Mutating a minibinder against a DUF4406 domain-containing protein

The target is a DUF4406 domain-containing protein from Oscillospiraceae. Its binding site runs along a helix bearing both hydrophobic and charged side chains, and extends onto neighbouring strands, loops and a second helix. The binder is a helical miniprotein of 69 residues.

Target sequence: MLKTKIYIAGKITGDPNYKDKFANMESELLKMPGTVIINPAKLPQGLTPADYTRICFAMIDSSDIVVFAPDYKESSGALLEMQYCRYIKKAWTAFEEYIMQRQIEIILKYLRTGGELNDSNMSKMRTGSDE

Starting binder sequence: SIKLNKKEMEITVDEAARLIKEFKKTKDLDVLDEIAFLHRILLSNSREDPEISRKLRAQQATVIEIIKQ

Backbone model:
Amino acid sequence: MLKTKIYIAGKITGDPNYKDKFANMESELLKMPGTVIINPAKLPQGLTPADYTRICFAMIDSSDIVVFAPDYKESSGALLEMQYCRYIKKAWTAFEEYIMQRQIEIILKYLRTGGELNDSNMSKMRTGSDE
Amino acid sequence: SIKLNKKEMEITVDEAARLIKEFKKTKDLDVLDEIAFLHRILLSNSREDPEISRKLRAQQATVIEIIKQ
């Protein structure tokens, strides 16, 4: 079965909470069936910037789409990855817009099957930014 | 995939705005489906257009609030 491969791009250097941030984004994306998340925050520490760039470009090459965290403009590494995506014509989008689109699509499918919305159902379908 | 220039994106944003008003009145899922389709087109076309991206985010938020009602 072919799955959609999604690479997460965003600020790592200078963000003491980057592992939790990327884990939260990964968790949100995995709510979409048929997805594989390529999360660079899981790479070992202690590599050089050149090593990370080389590895992350290979991850981007392997992905179907790159999703940029809201803080990507604060990261020279993420901005370099965006320029790479432009050059090789890799699909990319902003995380927030992607998630909201998918949440609306999931809700639409749920409602078409006769599903009933309540605070519990909405919480499962809409997660993230309040926390 | 459907490619839009700036004017076509603006027209698409305006059409989605009209459909959002209709969805608020009717809660018609066929209208919501049309909104979601237009937003999918905007998502793939607005990557480097911050004004269109801002409008898309605002419309997405409005749709979610209407669904909660």
């Amino acid at each position: 079965m072919l799955k959609t491969k999604i690479y997460i791009a965003g600020k790592i250097t200078g963000d003491p909470n980057y592992k939790d941030k990327f884990a939260n984004m990964e968790s949100e994306l995995l709510k979409m069936p048929g997805t594989v998340i390529i999360n660079p925050a899981k790479l070992p520490q202690g590599l050089t910037p050149a090593d990370y760039t080389r590895i992350c470009f290979a991850m981007i090459d392997s992905s179907d789409i790159v999703v940029f965290a809201p803080d990507y403009k604060e990261s020279s590494g993420a901005l370099l990855e965006m320029q790479y995506c432009r050059y090789i014509k890799k699909a990319w989008t902003a995380f927030e817009e992607y998630i909201m689109q998918r949440q609306i699509e999931i809700i639409l499918k749920y409602l078409r099957t006769g599903g009933e919305l309540n605070d519990s159902n909405m919480s499962k379908m809409r997660t993230g930014s309040d926390e | 995939s459907i490619k839009l220039n700036k004017k076509e994106m603006e027209i698409t944003v305006d059409e989605a705005a009209r459909l959002i008003k209709e969805f608020k009145k009717t809660k018609d899922l066929d209208v919501l489906d049309e909104i979601a389709f237009l937003h999918r087109i905007l998502l793939s076309n607005s990557r480097e257009d911050p004004e269109i991206s801002r409008k898309l985010r605002a419309q997405q938020a409005t749709v979610i609030e209407i669904i909660k009602q």

All structures and outcomes here are computed rather than measured, and real binding may differ. Each round mutates the current lead, initially the starting binder, and mutations are carried forward only where stated.

1. The first round combines L29D, R40T and R47Y. Binder Leu29 lies against target Leu108, Leu111 and Arg112, Arg40 forms a salt bridge with target Glu105, and Arg47 hydrogen-bonds to the backbone of target Trp92. Together the mutations make predicted binding much weaker. No reliable binding geometry emerges, and the loss cannot be assigned to any one change.

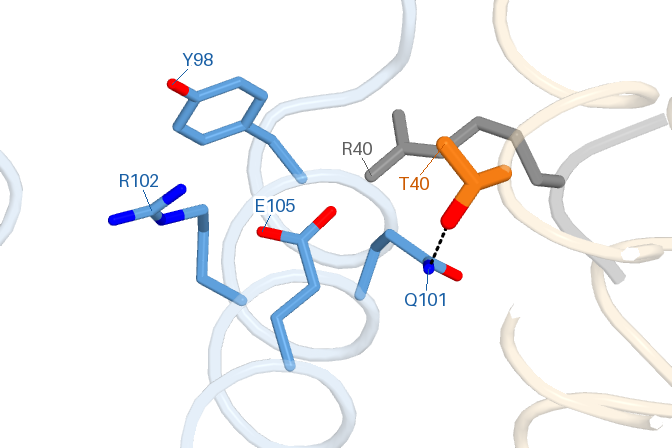
R40T beside target Tyr98, Gln101, Arg102 and Glu105, with the old side chain in gray, the new one in orange and target residues in blue. Throughout, dashed lines are the polar contacts of just the one model drawn; only those that persist from model to model count as bonds in the text.

2. L29E places a carboxylate in binder helix 2, where leucine touches target Leu108, Leu111 and Arg112. The computed verdict is worsened binding. Glu29 keeps only the Leu111 contact and loses the backbone hydrogen bond to Arg112. A charged group is probably a poor partner for the two target leucines.

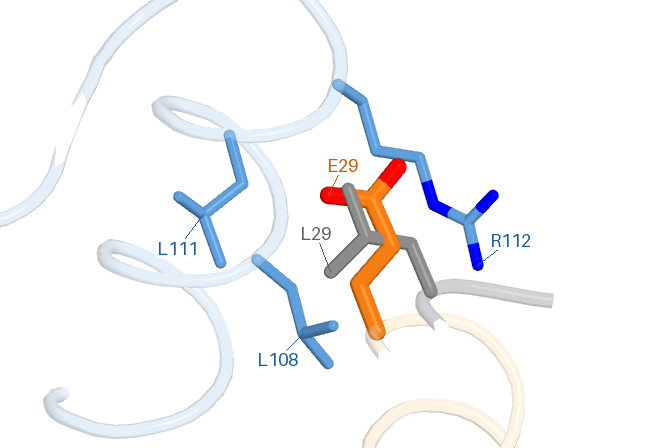
L29E beside target Leu108, Leu111 and Arg112.

3. L29H substitutes histidine for the same leucine, facing target Leu108, Leu111 and Arg112. The prediction is a probable impairment. His29 also reaches only Leu111, and the salt bridge to target Arg112 passes from binder Asp30 to Asp33. Both polar replacements shed the same contacts, suggesting that this patch prefers an aliphatic side chain.

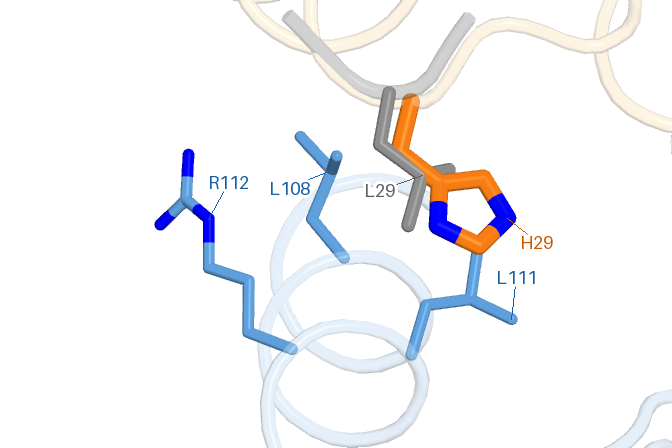
L29H beside target Leu108, Leu111 and Arg112.

4. D30E, R47K and E48N are made together. Binder Asp30 pairs with target Arg112, while in the binder's loop Arg47 and Glu48 rest on target Trp92, and Glu48 pairs with target Arg86. The combination seems strongly unfavorable to modelled binding. Glu30 has no lasting contact, Lys47 touches Trp92 without the backbone hydrogen bond, and Asn48 hydrogen-bonds to Arg86. Losing two salt bridges at once may contribute, but no mutation is isolated.

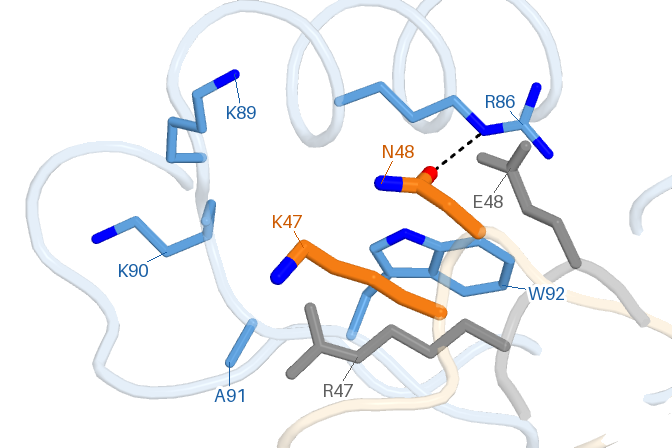
R47K and E48N beside target Arg86, Lys89, Lys90 and Trp92.

5. I64E introduces an acid into binder helix 3, where isoleucine sits against target Ile104. It makes predicted binding much weaker. The binder can no longer be placed with confidence, plausibly because burying a carboxylate against a hydrophobic surface strips away its water without compensation.

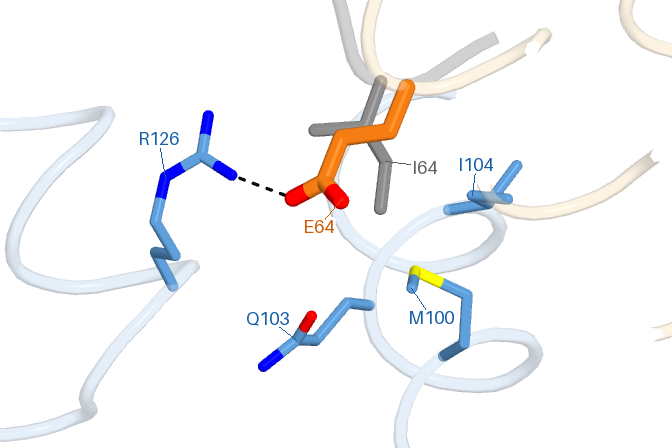
I64E beside target Met100, Gln103, Ile104 and Arg126.

6. R40E reverses a charge in helix 2, where binder Arg40 touches target Gln101 and pairs with Glu105 but lies near the target's positive Arg102. The computed verdict is improved binding, and R40E joins the current lead. Glu40 forms a salt bridge with Arg102 and a hydrogen bond with Gln101, while binder Asp33 gains a salt bridge with target Arg112. Turning repulsion from Arg102 into attraction likely outweighs the lost Glu105 pairing.

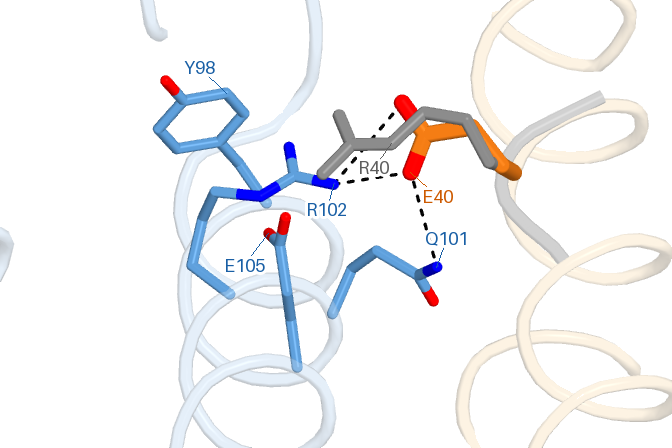
R40E beside target Tyr98, Gln101, Arg102 and Glu105.

7. I64K puts a positive charge in place of the binder isoleucine that meets target Ile104. The prediction is a probable impairment, and a large one. As with glutamate, no dependable complex is found. Since both charges fare badly, the likely requirement is hydrophobic packing.

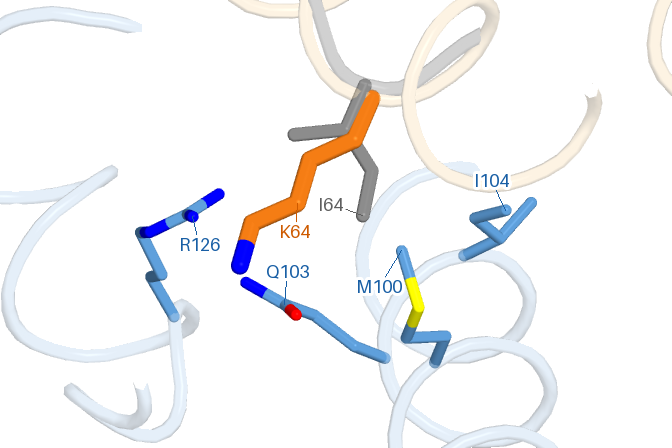
I64K, overlaid on the earlier design's pose, beside target Met100, Gln103, Ile104 and Arg126.

8. D33E lengthens a helix 2 acid that touches target Leu108 and pairs with target Arg112. It appears favorable to modelled binding, and the current lead now carries R40E and D33E. Glu33 keeps the same two partners, so the contacts do not readily explain the gain. The extra methylene may let it reach Arg112 with less strain.

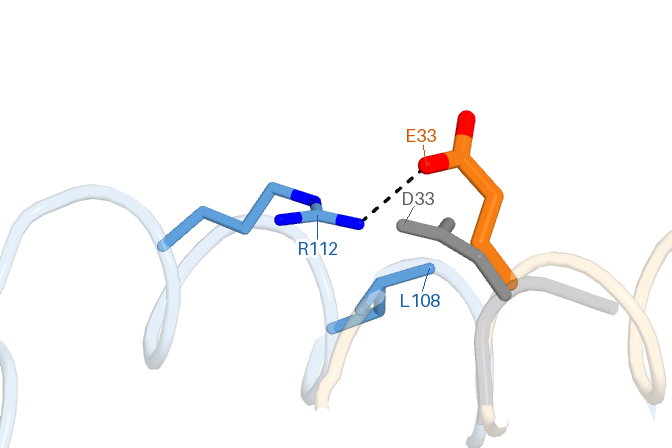
D33E beside target Leu108 and Arg112.

9. R47P replaces the binder's loop arginine, which lies against target Trp92 and Thr93 and hydrogen-bonds to the Trp92 backbone. It leaves predicted binding about the same and is not kept. Pro47 only grazes Trp92, but binder Leu43 gains contact with Thr93 and binder Ser53 hydrogen-bonds to target Glu97, which may offset the loss.

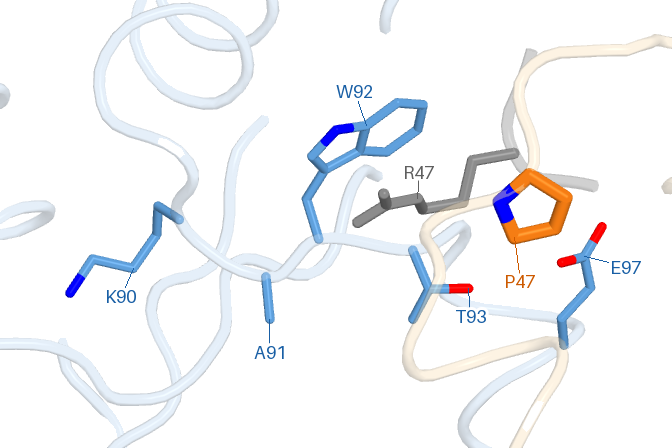
R47P beside target Trp92, Thr93 and Glu97.

10. E33F exchanges the binder glutamate that meets target Leu108 and Arg112 for an aromatic ring. The computed verdict is greatly worsened binding. The binder's placement becomes uncertain. Although phenylalanine could suit Leu108, it cannot form the salt bridge that both acids make here, and it may be too bulky.

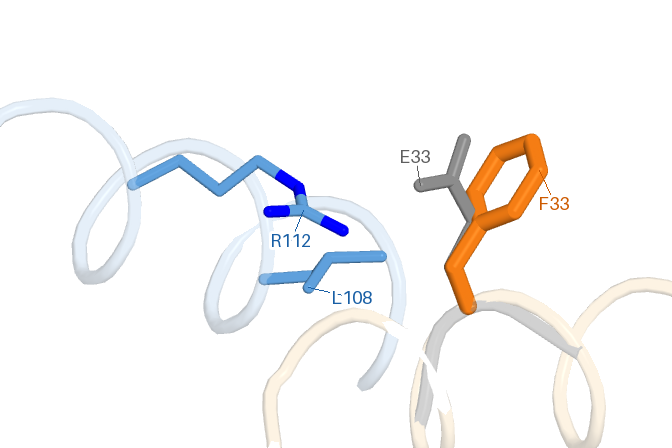
E33F, overlaid on the earlier design's pose, beside target Leu108 and Arg112.

11. E40A, V63L and I64T span both contacting helices. Binder Glu40 bonds to target Gln101 and Arg102, while Val63 and Ile64 both touch target Ile104. The prediction points to a large impairment. Ala40 merely brushes target Gln101 and Glu105, Leu63 retains Ile104, and Thr64 loses it and just reaches target Met100. The changes at 40 and 64 are the likelier causes, though their effects cannot be separated.

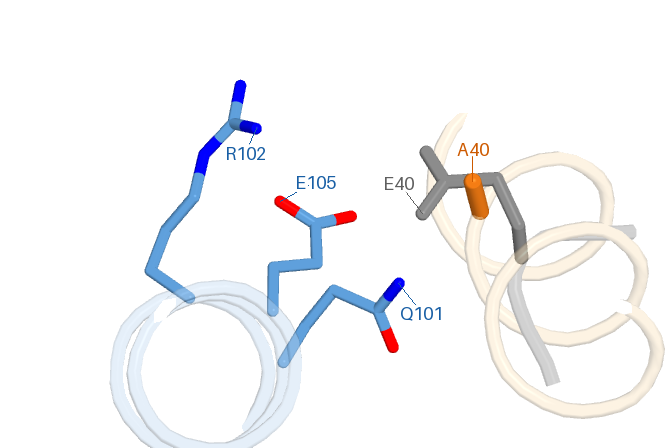
E40A beside target Gln101, Arg102 and Glu105.

12. L56F enlarges a helix 3 side chain that rests on target Glu97. It seems inconsequential for modelled binding and is not kept. Phe56 still touches Glu97, and binder Arg47 trades its hydrogen bond to target Trp92 for a salt bridge with Glu97. The ring apparently finds no additional surface to cover.

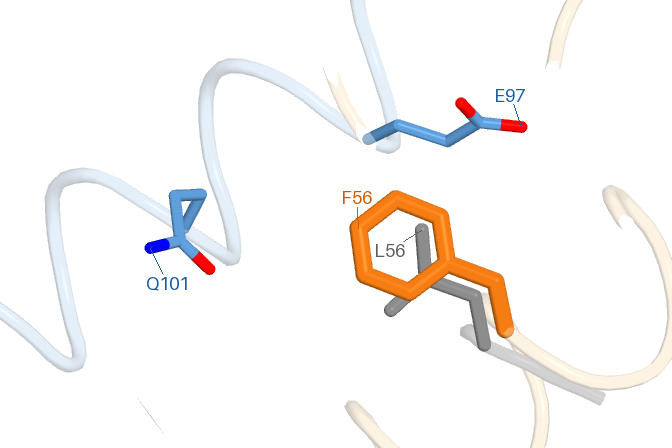
L56F beside target Glu97 and Gln101.

13. Q60N shortens a helix 3 glutamine that hydrogen-bonds to the backbone of target Glu97 and lies across target Met100 and Ile104. It makes predicted binding much weaker. Asn60 keeps only Met100, and binder Glu40, Leu43 and Leu56 each lose an interaction. The shorter amide probably cannot span the distance to the target backbone.

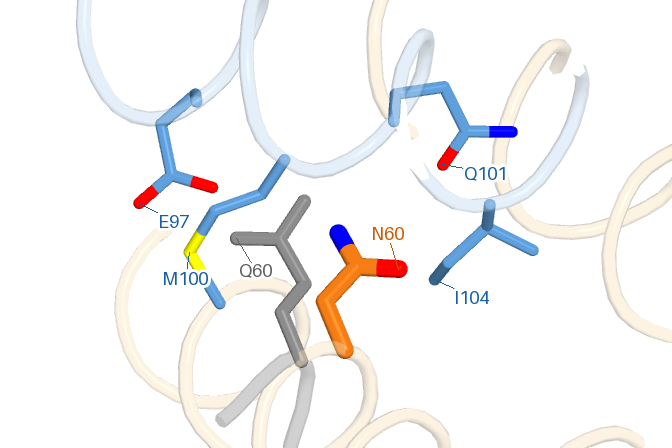
Q60N beside target Glu97, Met100, Gln101 and Ile104.

14. R47Q removes the charge from the binder loop residue that contacts target Trp92 and Thr93. The computed verdict is steady binding, and the current lead is unchanged. Gln47 preserves both the packing against Trp92 and the hydrogen bond to its backbone, suggesting that a positive charge is dispensable here.

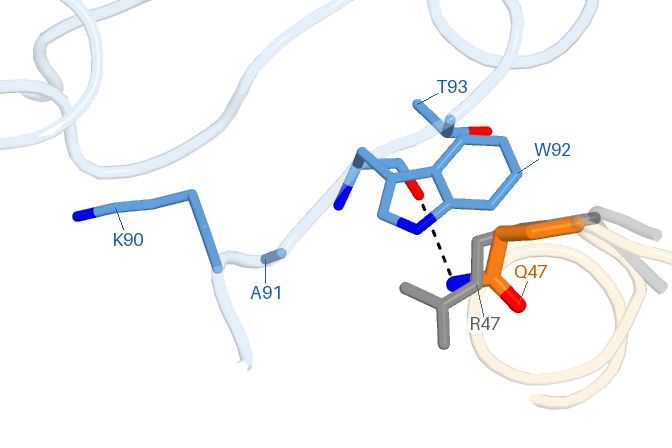
R47Q beside target Lys90, Ala91, Trp92 and Thr93.

15. Q60F places a ring where binder glutamine meets the target's Glu97 backbone, Met100 and Ile104. The prediction is a probable impairment. Phe60 lies against target Glu97, Met100 and Gln101 but, like asparagine, loses the hydrogen bond and Ile104. Its broader packing may explain why the penalty is smaller than for Q60N.

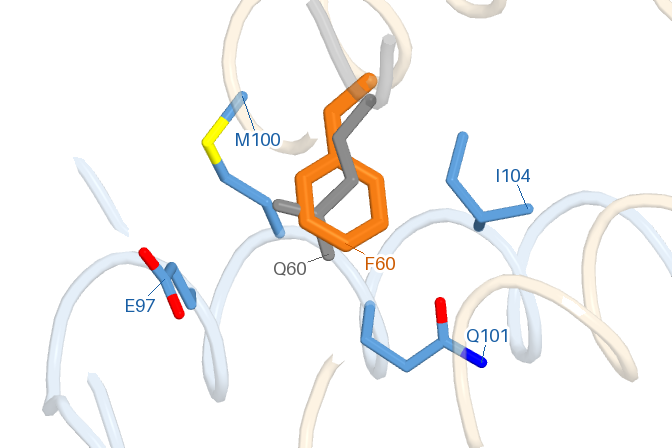
Q60F beside target Glu97, Met100, Gln101 and Ile104.

16. L43D puts a short acid into helix 2, where leucine nestles among target Glu97, Tyr98 and Gln101. It appears strongly unfavorable to modelled binding. The binder docks differently, and Asp43 makes no persistent contact. Lost hydrophobic packing and repulsion from Glu97 probably both contribute.

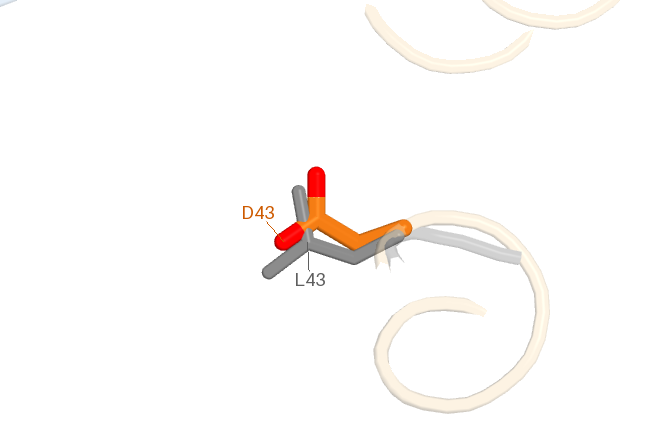
L43D, with the old binder overlaid on the new pose and no target residue within drawing range.

17. E40W installs an indole where binder glutamate bonds to target Gln101 and Arg102, close to target Glu105. It makes predicted binding much weaker. Trp40 touches target Tyr98, Gln101 and Glu105 and hydrogen-bonds to the last, but the Arg102 salt bridge and Gln101 hydrogen bond are gone. Matching these polar partners seems to matter more here than covering surface.

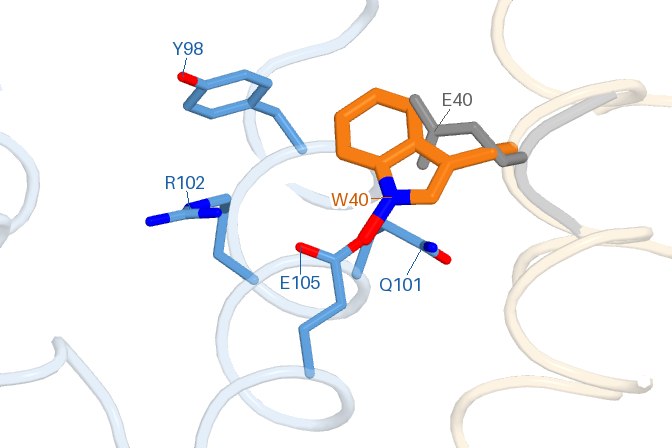
E40W beside target Tyr98, Gln101, Arg102 and Glu105.

18. L43S substitutes a small, neutral side chain for the binder leucine against target Glu97, Tyr98 and Gln101. The computed verdict is worsened binding. Ser43 hydrogen-bonds to Glu97 but gives up the leucine's packing, and the binder's loop loses some contact with target Trp92 and Thr93. Serine may cost less than aspartate because it brings no negative charge near Glu97.

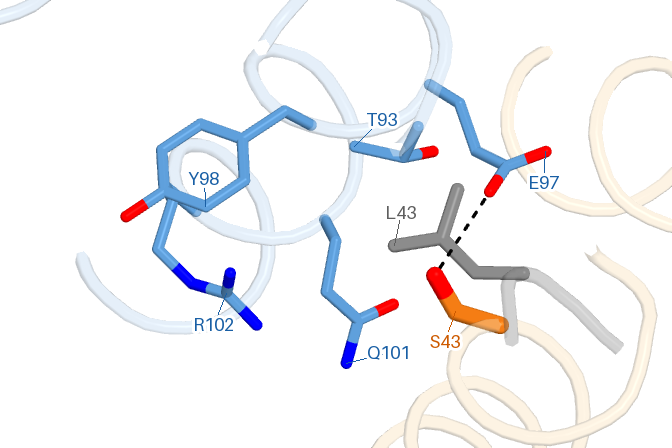
L43S beside target Thr93, Glu97, Tyr98 and Gln101.

19. S44M, R47P and S53P alter the binder's loop and its flanking helices. Ser44 has no regular partner, Arg47 contacts target Trp92 and Thr93, and Ser53 skims target Glu97. The prediction is a probable improvement, and all three enter the current lead. Met44 reaches target Ile65, Pro47 rests on Trp92, and Pro53 lightly touches Trp92 and Glu97. Binder Asn45 gains a backbone-to-backbone hydrogen bond with Trp92, binder Ser46 bonds to the backbone of target Cys85, and binder Glu48 gives up target Arg86 and Trp92. The new hydrophobic contact and a stiffer loop may act together, but R47P alone is neutral and neither other mutation is tested separately.

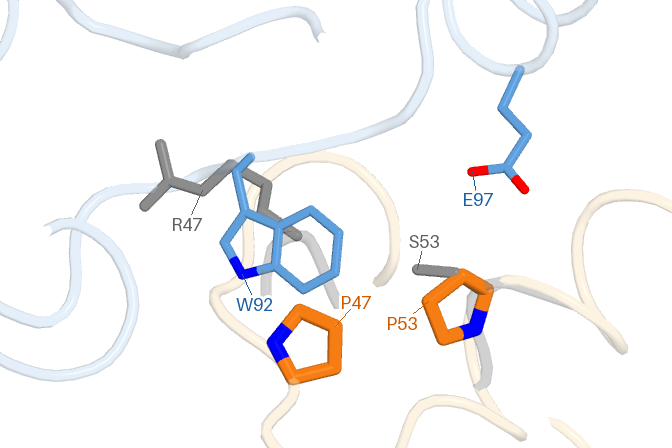
R47P and S53P beside target Trp92 and Glu97, with the old binder overlaid on the new pose.

The best design comes from round 19 and carries D33E, R40E, S44M, R47P and S53P. It is predicted to bind far better than the starting binder, and its interface is modelled with confidence.

Final binder sequence: SIKLNKKEMEITVDEAARLIKEFKKTKDLDVLEEIAFLHEILLMNSPEDPEIPRKLRAQQATVIEIIKQ

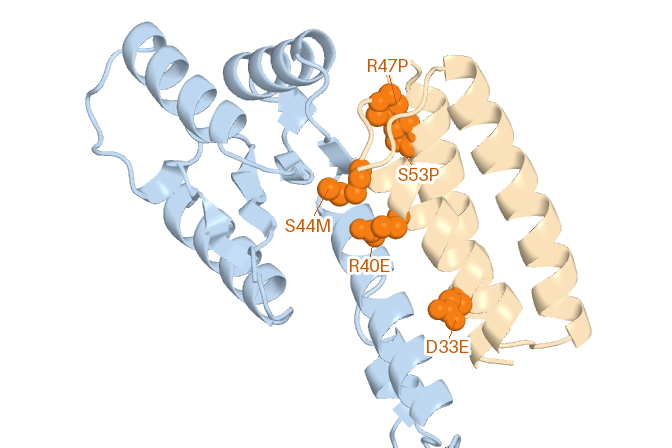
The whole final complex, with the target in pale blue, the binder in pale orange and side chains that differ from the start as orange spheres.

Against this target, the predictions favor aliphatic anchors along the main helix of the site: binder Leu29 on target Leu108 and Leu111, Leu43 beside target Tyr98, and Ile64 on target Met100 and Ile104. Around these they favor acids facing the target's arginines, with binder Asp30 and Glu33 at Arg112 and Glu40 at Arg102. Binder position 60 is best served by glutamine, which reaches the backbone of target Glu97 while still touching Ile104. Near target Ile65 and Trp92, the binder's Met44, Pro47 and Pro53 are favored as a set, accompanied by hydrogen bonds from the loop to the target backbone.

Binder positions 47 and 56 tolerate the single substitutions tried. The predictions argue against charged or polar side chains at 29, 43 and 64, a shorter amide at 60, and aromatic rings in place of the polar groups at 33, 40 and 60.